Designing a minibinder against a DUF427 domain-containing protein

The target was a DUF427 domain-containing protein from Methanosarcinaceae: MVIMAWYIKWNGALLGKSKKFFMIDGGKYFAPETLNMEYFKDNGNQTSSPKGKLNYYDIVVNGKVNKDAAWYYSEPTEEAIKAINSDFTNYVAFGKGVDLSIYP

The starting design was a 75-residue minibinder: QVHLKGLDSKESKEIYEAFKEIVKSFREEGLKVSFSDRISAIQNELMNDYDFQFNDEQLKESKEFLEYLLEEENQ

Computed backbone of the complex, before any changes:
């Protein structure tokens, strides 16, 4: 089987190359160890959800800022981990024009 | 039955049999979870425990198949 990876890109930068993610509510949450965290700034924005505290990153590339463009659960509930059958703590999802593509 | 685009018939059969086993396991556990969370959990188990990687089309196709397999107990 050909090994594929998800390439995560914004504004000309590769934010990560990942083979490891979890599905949550139709969205992809990628393992943080596979991301280029130099482009990510935890902006302190936090909301509560039934699955736990939701935290946000700004994505910063070449001086341009994509606010709240990535998010993660810092403290998922035990119930959510069981329901999703995965410990998705700190796994990162993307929106706001961030490109997700899969290829070799 | 929905088949996964881009895989041969043997690979598709292996994946669908794994889905059936995971669904059976979820029923036996008796967990009360939302329909969306059940689909997410099954997709995650296949990708992580059975070492499959899905593209977006395959994720959509697998969701459709899982909806067919799952009982309506959680809606």
């Amino acid at each position: 089987m050909v090994i594929m990876a998800w390439y995560i890109k914004w504004n000309g930068a590769l934010l990560g190359k990942s083979k490891k993610f979890f599905m949550i509510d139709g969205g992809k949450y990628f393992a943080p160890e596979t991301l280029n965290m130099e482009y990510f700034k935890d902006n302190g924005n936090q909301t509560s959800s039934p699955k736990g505290k939701l935290n946000y990153y700004d994505i910063v590339v070449n001086g341009k800022v994509n606010k709240d463009a990535a998010w993660y659960y810092s403290e998922p509930t035990e119930e959510a981990i069981k329901a999703i059958n995965s410990d998705f703590t700190n796994y990162v999802a993307f929106g706001k024009g961030v490109d997700l593509s899969i290829y070799p | 039955q929905v088949h996964l685009k881009g895989l041969d018939s043997k690979e598709s059969k292996e994946i669908y049999e794994a889905f059936k086993e995971i669904v059976k396991s979820f029923r036996e556990e008796g967990l009360k979870v939302s329909f969306s969370d059940r689909i997410s959990a099954i997709q995650n188990e296949l990708m992580n425990d059975y070492d499959f990687q899905f593209n977006d089309e395959q994720l959509k196709e697998s969701k459709e198949f899982l909806e067919y397999l799952l009982e309506e107990e959680n809606q």

The site included a target strand carrying F21, F22, M23 and I24, the adjacent loop residue D25, and a helical patch with K82, A83 and I84, followed by N85. Target lysines K28 and K51 offered positive charges. The binder laid helix 2 across this surface, with helix 3 and its loops alongside. All structures and outcomes here came from computation, and none was measured in an experiment. Each design was compared with the best one so far, called the working design.

Design 1. Q43M+D56Q changed a helix 2 glutamine that grazed target M23 and a helix 3 aspartate that formed a salt bridge with target K28. The design ranked lower, and no reliable binding pose emerged. Glutamine lacks the charge for a salt bridge, which may have mattered, but the two mutations were not separated.

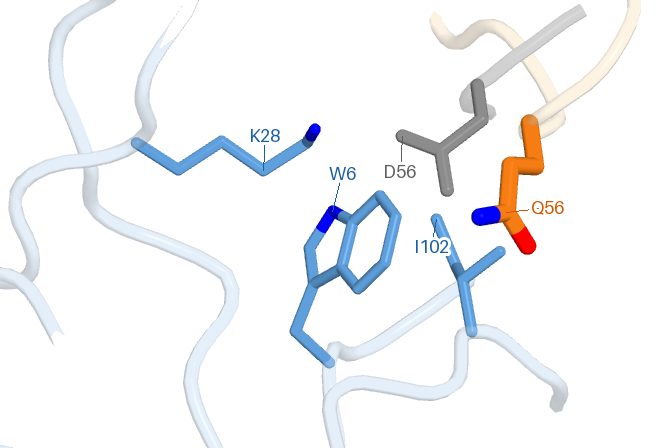
D56Q near target W6, K28 and I102, with the old side chain in gray, the new one in orange and target residues in blue. Each close-up shows one of several predicted models, with close polar atoms joined by dashes; the text counts only contacts that most of the models share.

Design 2. S36A+N44Y altered two polar residues on helix 2. S36 had hydrogen-bonded to target D25, while N44 lay against target F22 and M23 and bonded to the M23 backbone. This pair ranked lower, with its placement uncertain. Alanine cannot form the serine's bond, and tyrosine is much larger than asparagine, so either could have been responsible.

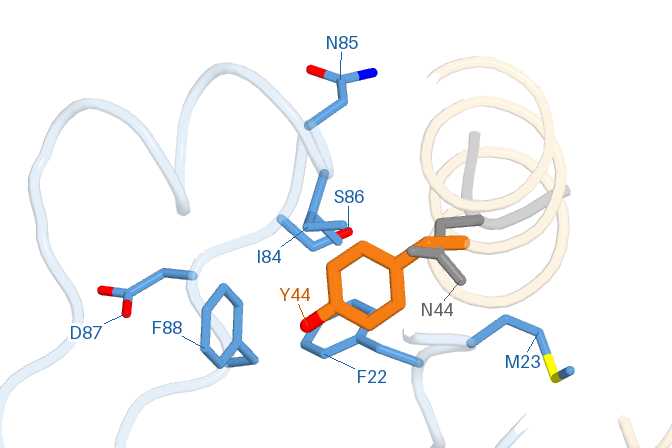
N44Y, laid onto the earlier design's pose, near target F22, M23, I84 and N85.

Design 3. S40N replaced a helix 2 serine that hydrogen-bonded to the backbone of target D25. It ranked higher and became the working design. The asparagine kept that bond and also packed against target M23, although binder S36 lost its bond to D25. The slightly longer side chain probably filled the space better while remaining polar enough for the backbone.

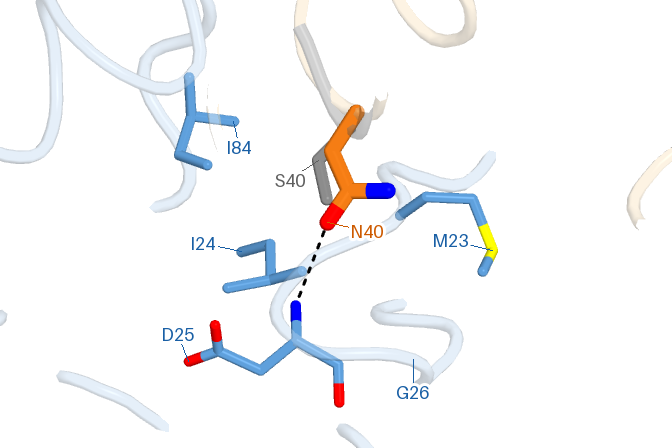
S40N with target M23, I24, D25, G26 and I84.

Design 4. F26Y added a hydroxyl to a binder loop phenylalanine that rested on target N85. The ranking was essentially unchanged, and the mutation was not kept. The tyrosine made no lasting target contact, and binder E45 lost its hydrogen bond to N85. These contacts with N85 apparently contributed little.

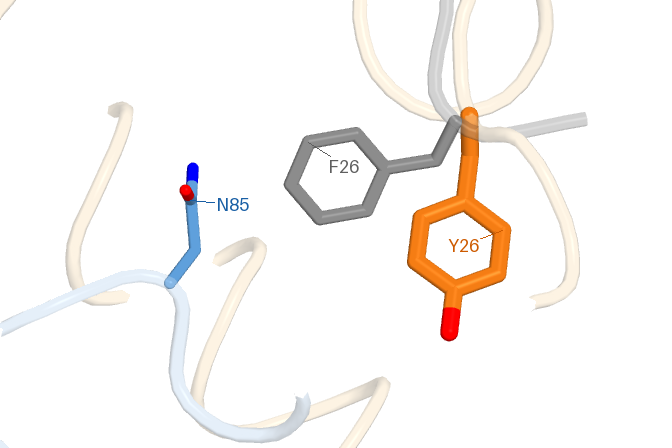
F26Y beside target N85.

Design 5. D56G removed the helix 3 side chain that paired with target K28. The result ranked lower. Glycine only brushed target W6; binder N40 gained contact with I24, but binder F26 and Q53 lost their packing on N85 and M4. The missing salt bridge was a likely cause, consistent with design 1, though glycine also tends to destabilize helices.

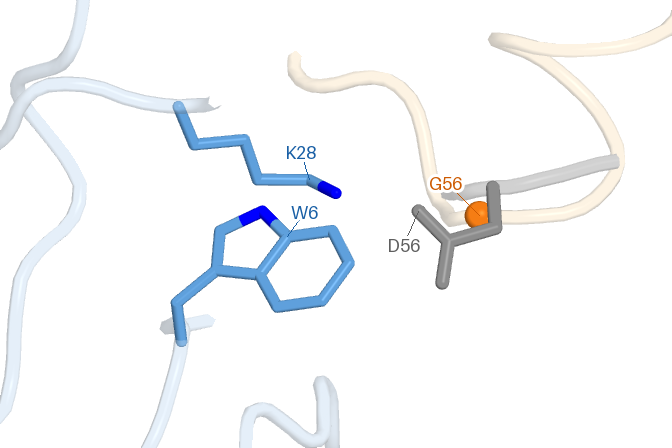
D56G with target W6 and K28.

Design 6. D37N+Q53F changed one helix 2 residue and one loop residue. D37 had formed a salt bridge with target K51 and packed on A83 and I84, despite lying near the like-charged D25. Q53 had packed on target M4 and bonded to its backbone. The design ranked far lower and could not be placed with confidence. Removing the possible repulsion from D25 also removed the charge pair with K51, and phenylalanine could not make the glutamine's bond. Either loss might explain the drop.

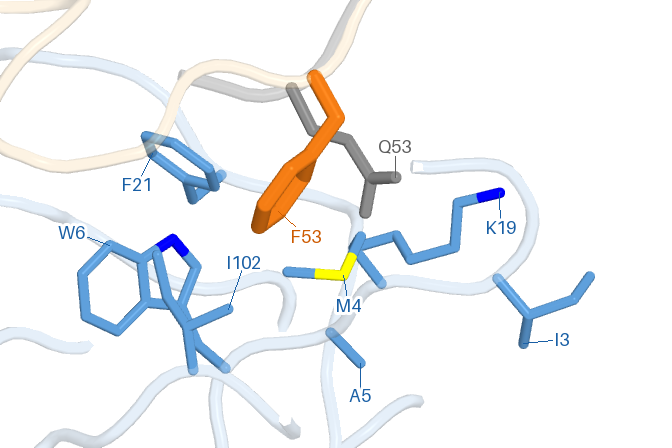
Q53F among target I3, M4, W6, K19 and F21.

Design 7. N40V put valine in place of the asparagine that touched target M23 and bonded to the D25 backbone. It ranked far lower, without a dependable pose. Valine has no side-chain hydrogen-bonding group and branches close to the helix backbone. Hydrophobic contact with M23 was seemingly no substitute for a polar group here.

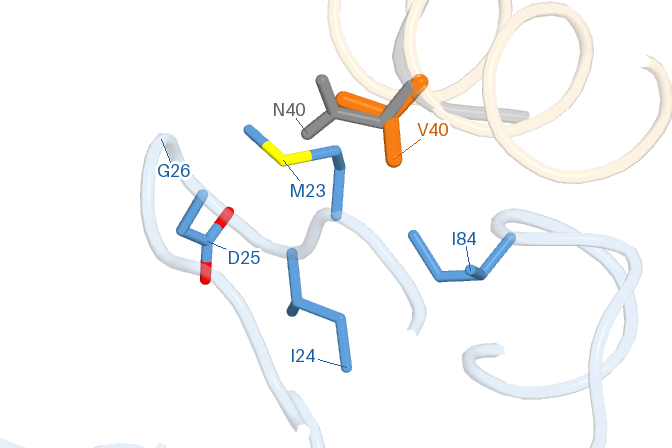
N40V with target M23, I24, D25, G26 and I84.

Design 8. N40K+F54W replaced the same asparagine, between target M23 and D25, and enlarged a loop phenylalanine that lightly touched target W6, F21 and I102. Together they ranked far lower, and the complex was not confidently modelled. Both new side chains were larger and could have crowded the interface, but this design alone could not assign the blame.

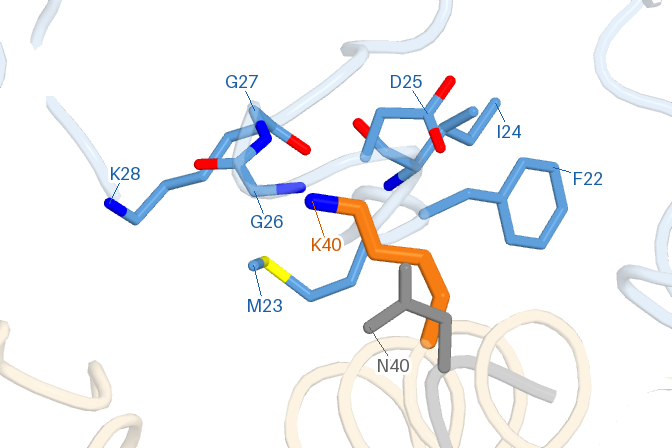
N40K, laid onto the earlier design's pose, near target M23, I24, D25 and K28.

Design 9. M47I+L59A changed two hydrophobic residues: M47 on helix 2 lay against target F21, and L59 on helix 3 against F21 and M23. The combination ranked far lower and gave no trustworthy pose. Isoleucine is about the size of methionine, whereas alanine is much smaller than leucine. A gap over the target strand was therefore a plausible explanation, though an unproven one.

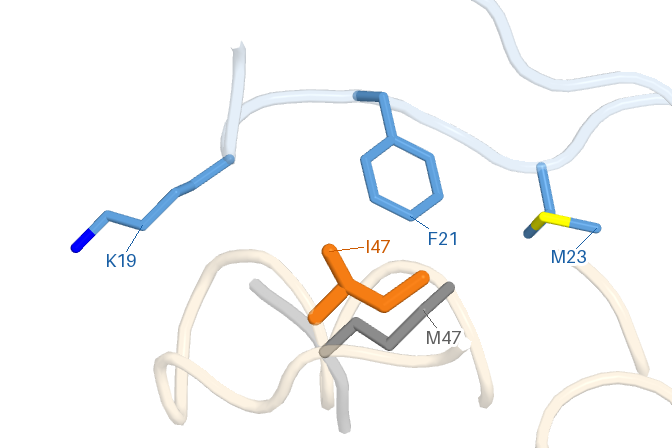
M47I with target K19, F21 and M23.

Design 10. Q53I+L59W replaced the loop glutamine bonded to the target M4 backbone and the leucine covering target F21 and M23. This design ranked lower. Tryptophan still covered both residues, isoleucine now met target K19 instead of M4, and binder M47 gained contact with K20. The lost backbone bond or the bulkier ring may have outweighed the new packing.

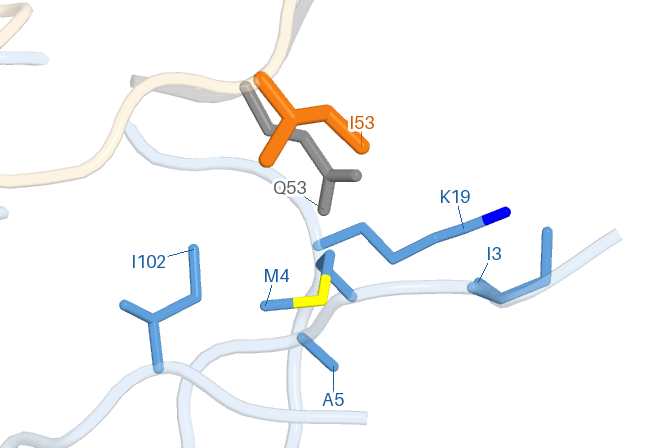
Q53I with target I3, M4, A5, K19 and I102.

Design 11. D37Y exchanged the aspartate that paired with target K51, and sat against A83 and I84, for an aromatic residue. On its own it ranked far lower, leaving the pose in doubt. Tyrosine removed the charge and added considerable bulk. Together with design 6, this suggested that a small acidic residue suited the spot, even beside target D25.

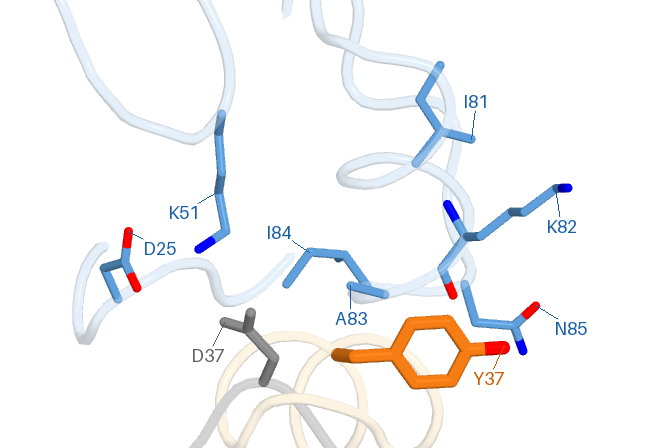
D37Y, laid onto the earlier design's pose, near target D25, K51, A83 and I84.

Design 12. V33E+N40Q changed a loop valine resting on target A83 and lengthened the asparagine next to target M23 and D25 by one carbon. The pair ranked lower. Glutamate still touched A83, while glutamine packed on M23, I24 and D25 and bonded to the backbones of target D25 and G26. These added contacts did not explain the outcome. A charge beside A83 or a strained fit of the longer amide could have been costly.

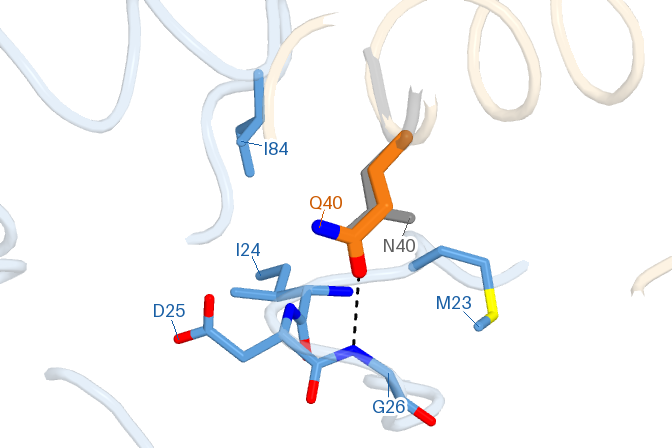
N40Q with target M23, I24, D25, G26 and I84.

Design 13. D37F+E45L made two acidic helix 2 residues hydrophobic. D37 had paired with target K51, and E45 had hydrogen-bonded to target N85. The design ranked lower, and no convincing pose was found. Neither new side chain could keep those polar interactions. The result matched the other losses of the D37 charge, although E45L may have contributed.

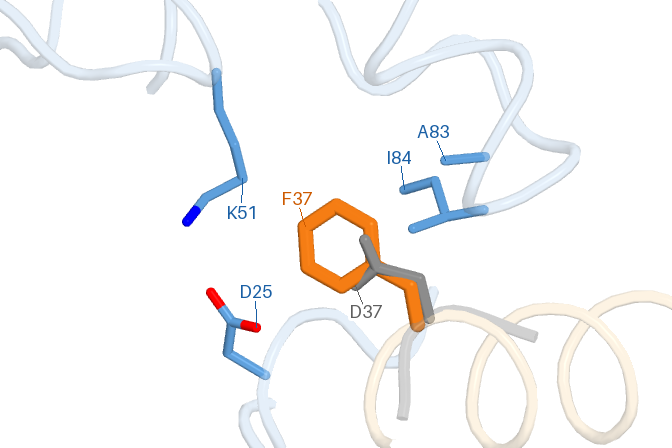
D37F with target D25, K51, A83 and I84.

Design 14. F26L shrank the binder loop residue that lay on target N85. It ranked about level with the working design and was not carried forward. Leucine only just reached N85, and binder Q53 picked up contact with target K19. As in design 4, close packing from this position seemed dispensable.

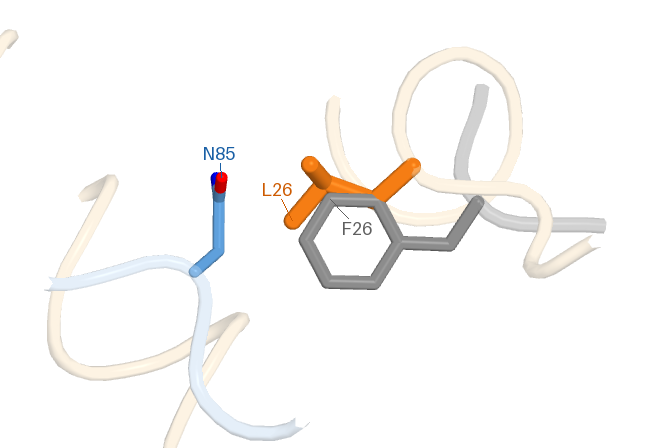
F26L beside target N85.

Design 15. N40K, now by itself, replaced the asparagine that packed on target M23 and bonded to the D25 backbone. It ranked far lower and had no reliable pose, so this mutation was enough for a drop like that of design 8. Although D25 is acidic, the asparagine's partner had been its backbone. A long, charged lysine probably fitted poorly where a short neutral side chain had sat.

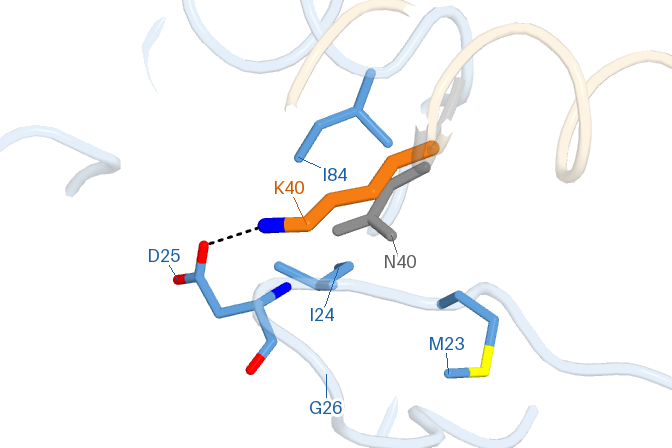
N40K with target M23, I24, D25, G26 and I84.

Design 16. L31I+M47I introduced isoleucine at a loop position that grazed target K82 and at the helix 2 position against target F21. The design ranked far higher and became the working design. I31 packed on K82, I47 stayed on F21, and binder Q53 gained a bond to the target V2 backbone; binder F26 and N44 lost their packing on N85 and M23. The branched side chains may have fitted more snugly, but neither was tested alone. Since M47I was tolerated here, L59A became the likelier cause of the drop in design 9.

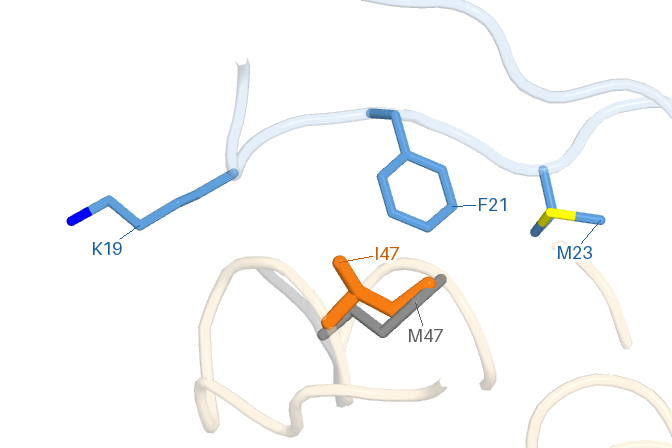
M47I with target K19, F21 and M23.

Design 16 was the best overall. It carried L31I+S40N+M47I, ranked far higher than the starting design and had a confidently predicted interface.

Its sequence was: QVHLKGLDSKESKEIYEAFKEIVKSFREEGIKVSFSDRINAIQNELINDYDFQFNDEQLKESKEFLEYLLEEENQ

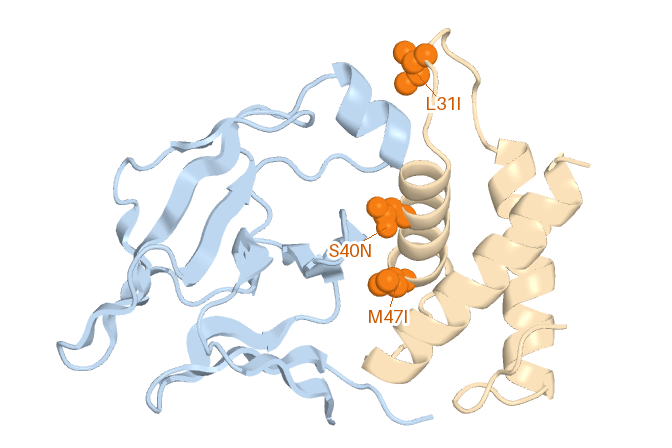
The final complex, with the target in pale blue, the binder in pale orange and the side chains that differ from the start as orange spheres.

The predictions favored a binder that combined hydrophobic cover with a few well-placed polar groups. Binder I47 and L59 covered the target strand at F21 and M23, while I31, V33 and A41 met target K82, A83 and I84. Acidic residues were favored at binder positions 37 and 56, opposite target K51 and K28. Position 40 did best with a short, neutral polar side chain, asparagine, against target M23. The amides of binder N44, N48 and Q53 bonded to target backbone at M23, F21, and V2 and M4, though none was tested alone. Binder position 26 tolerated both tyrosine and leucine.

The clearest changes to avoid were valine or lysine at binder position 40, tyrosine at 37 and glycine at 56. Paired mutations also cautioned, less firmly, against making 53 hydrophobic or greatly changing the size of 59.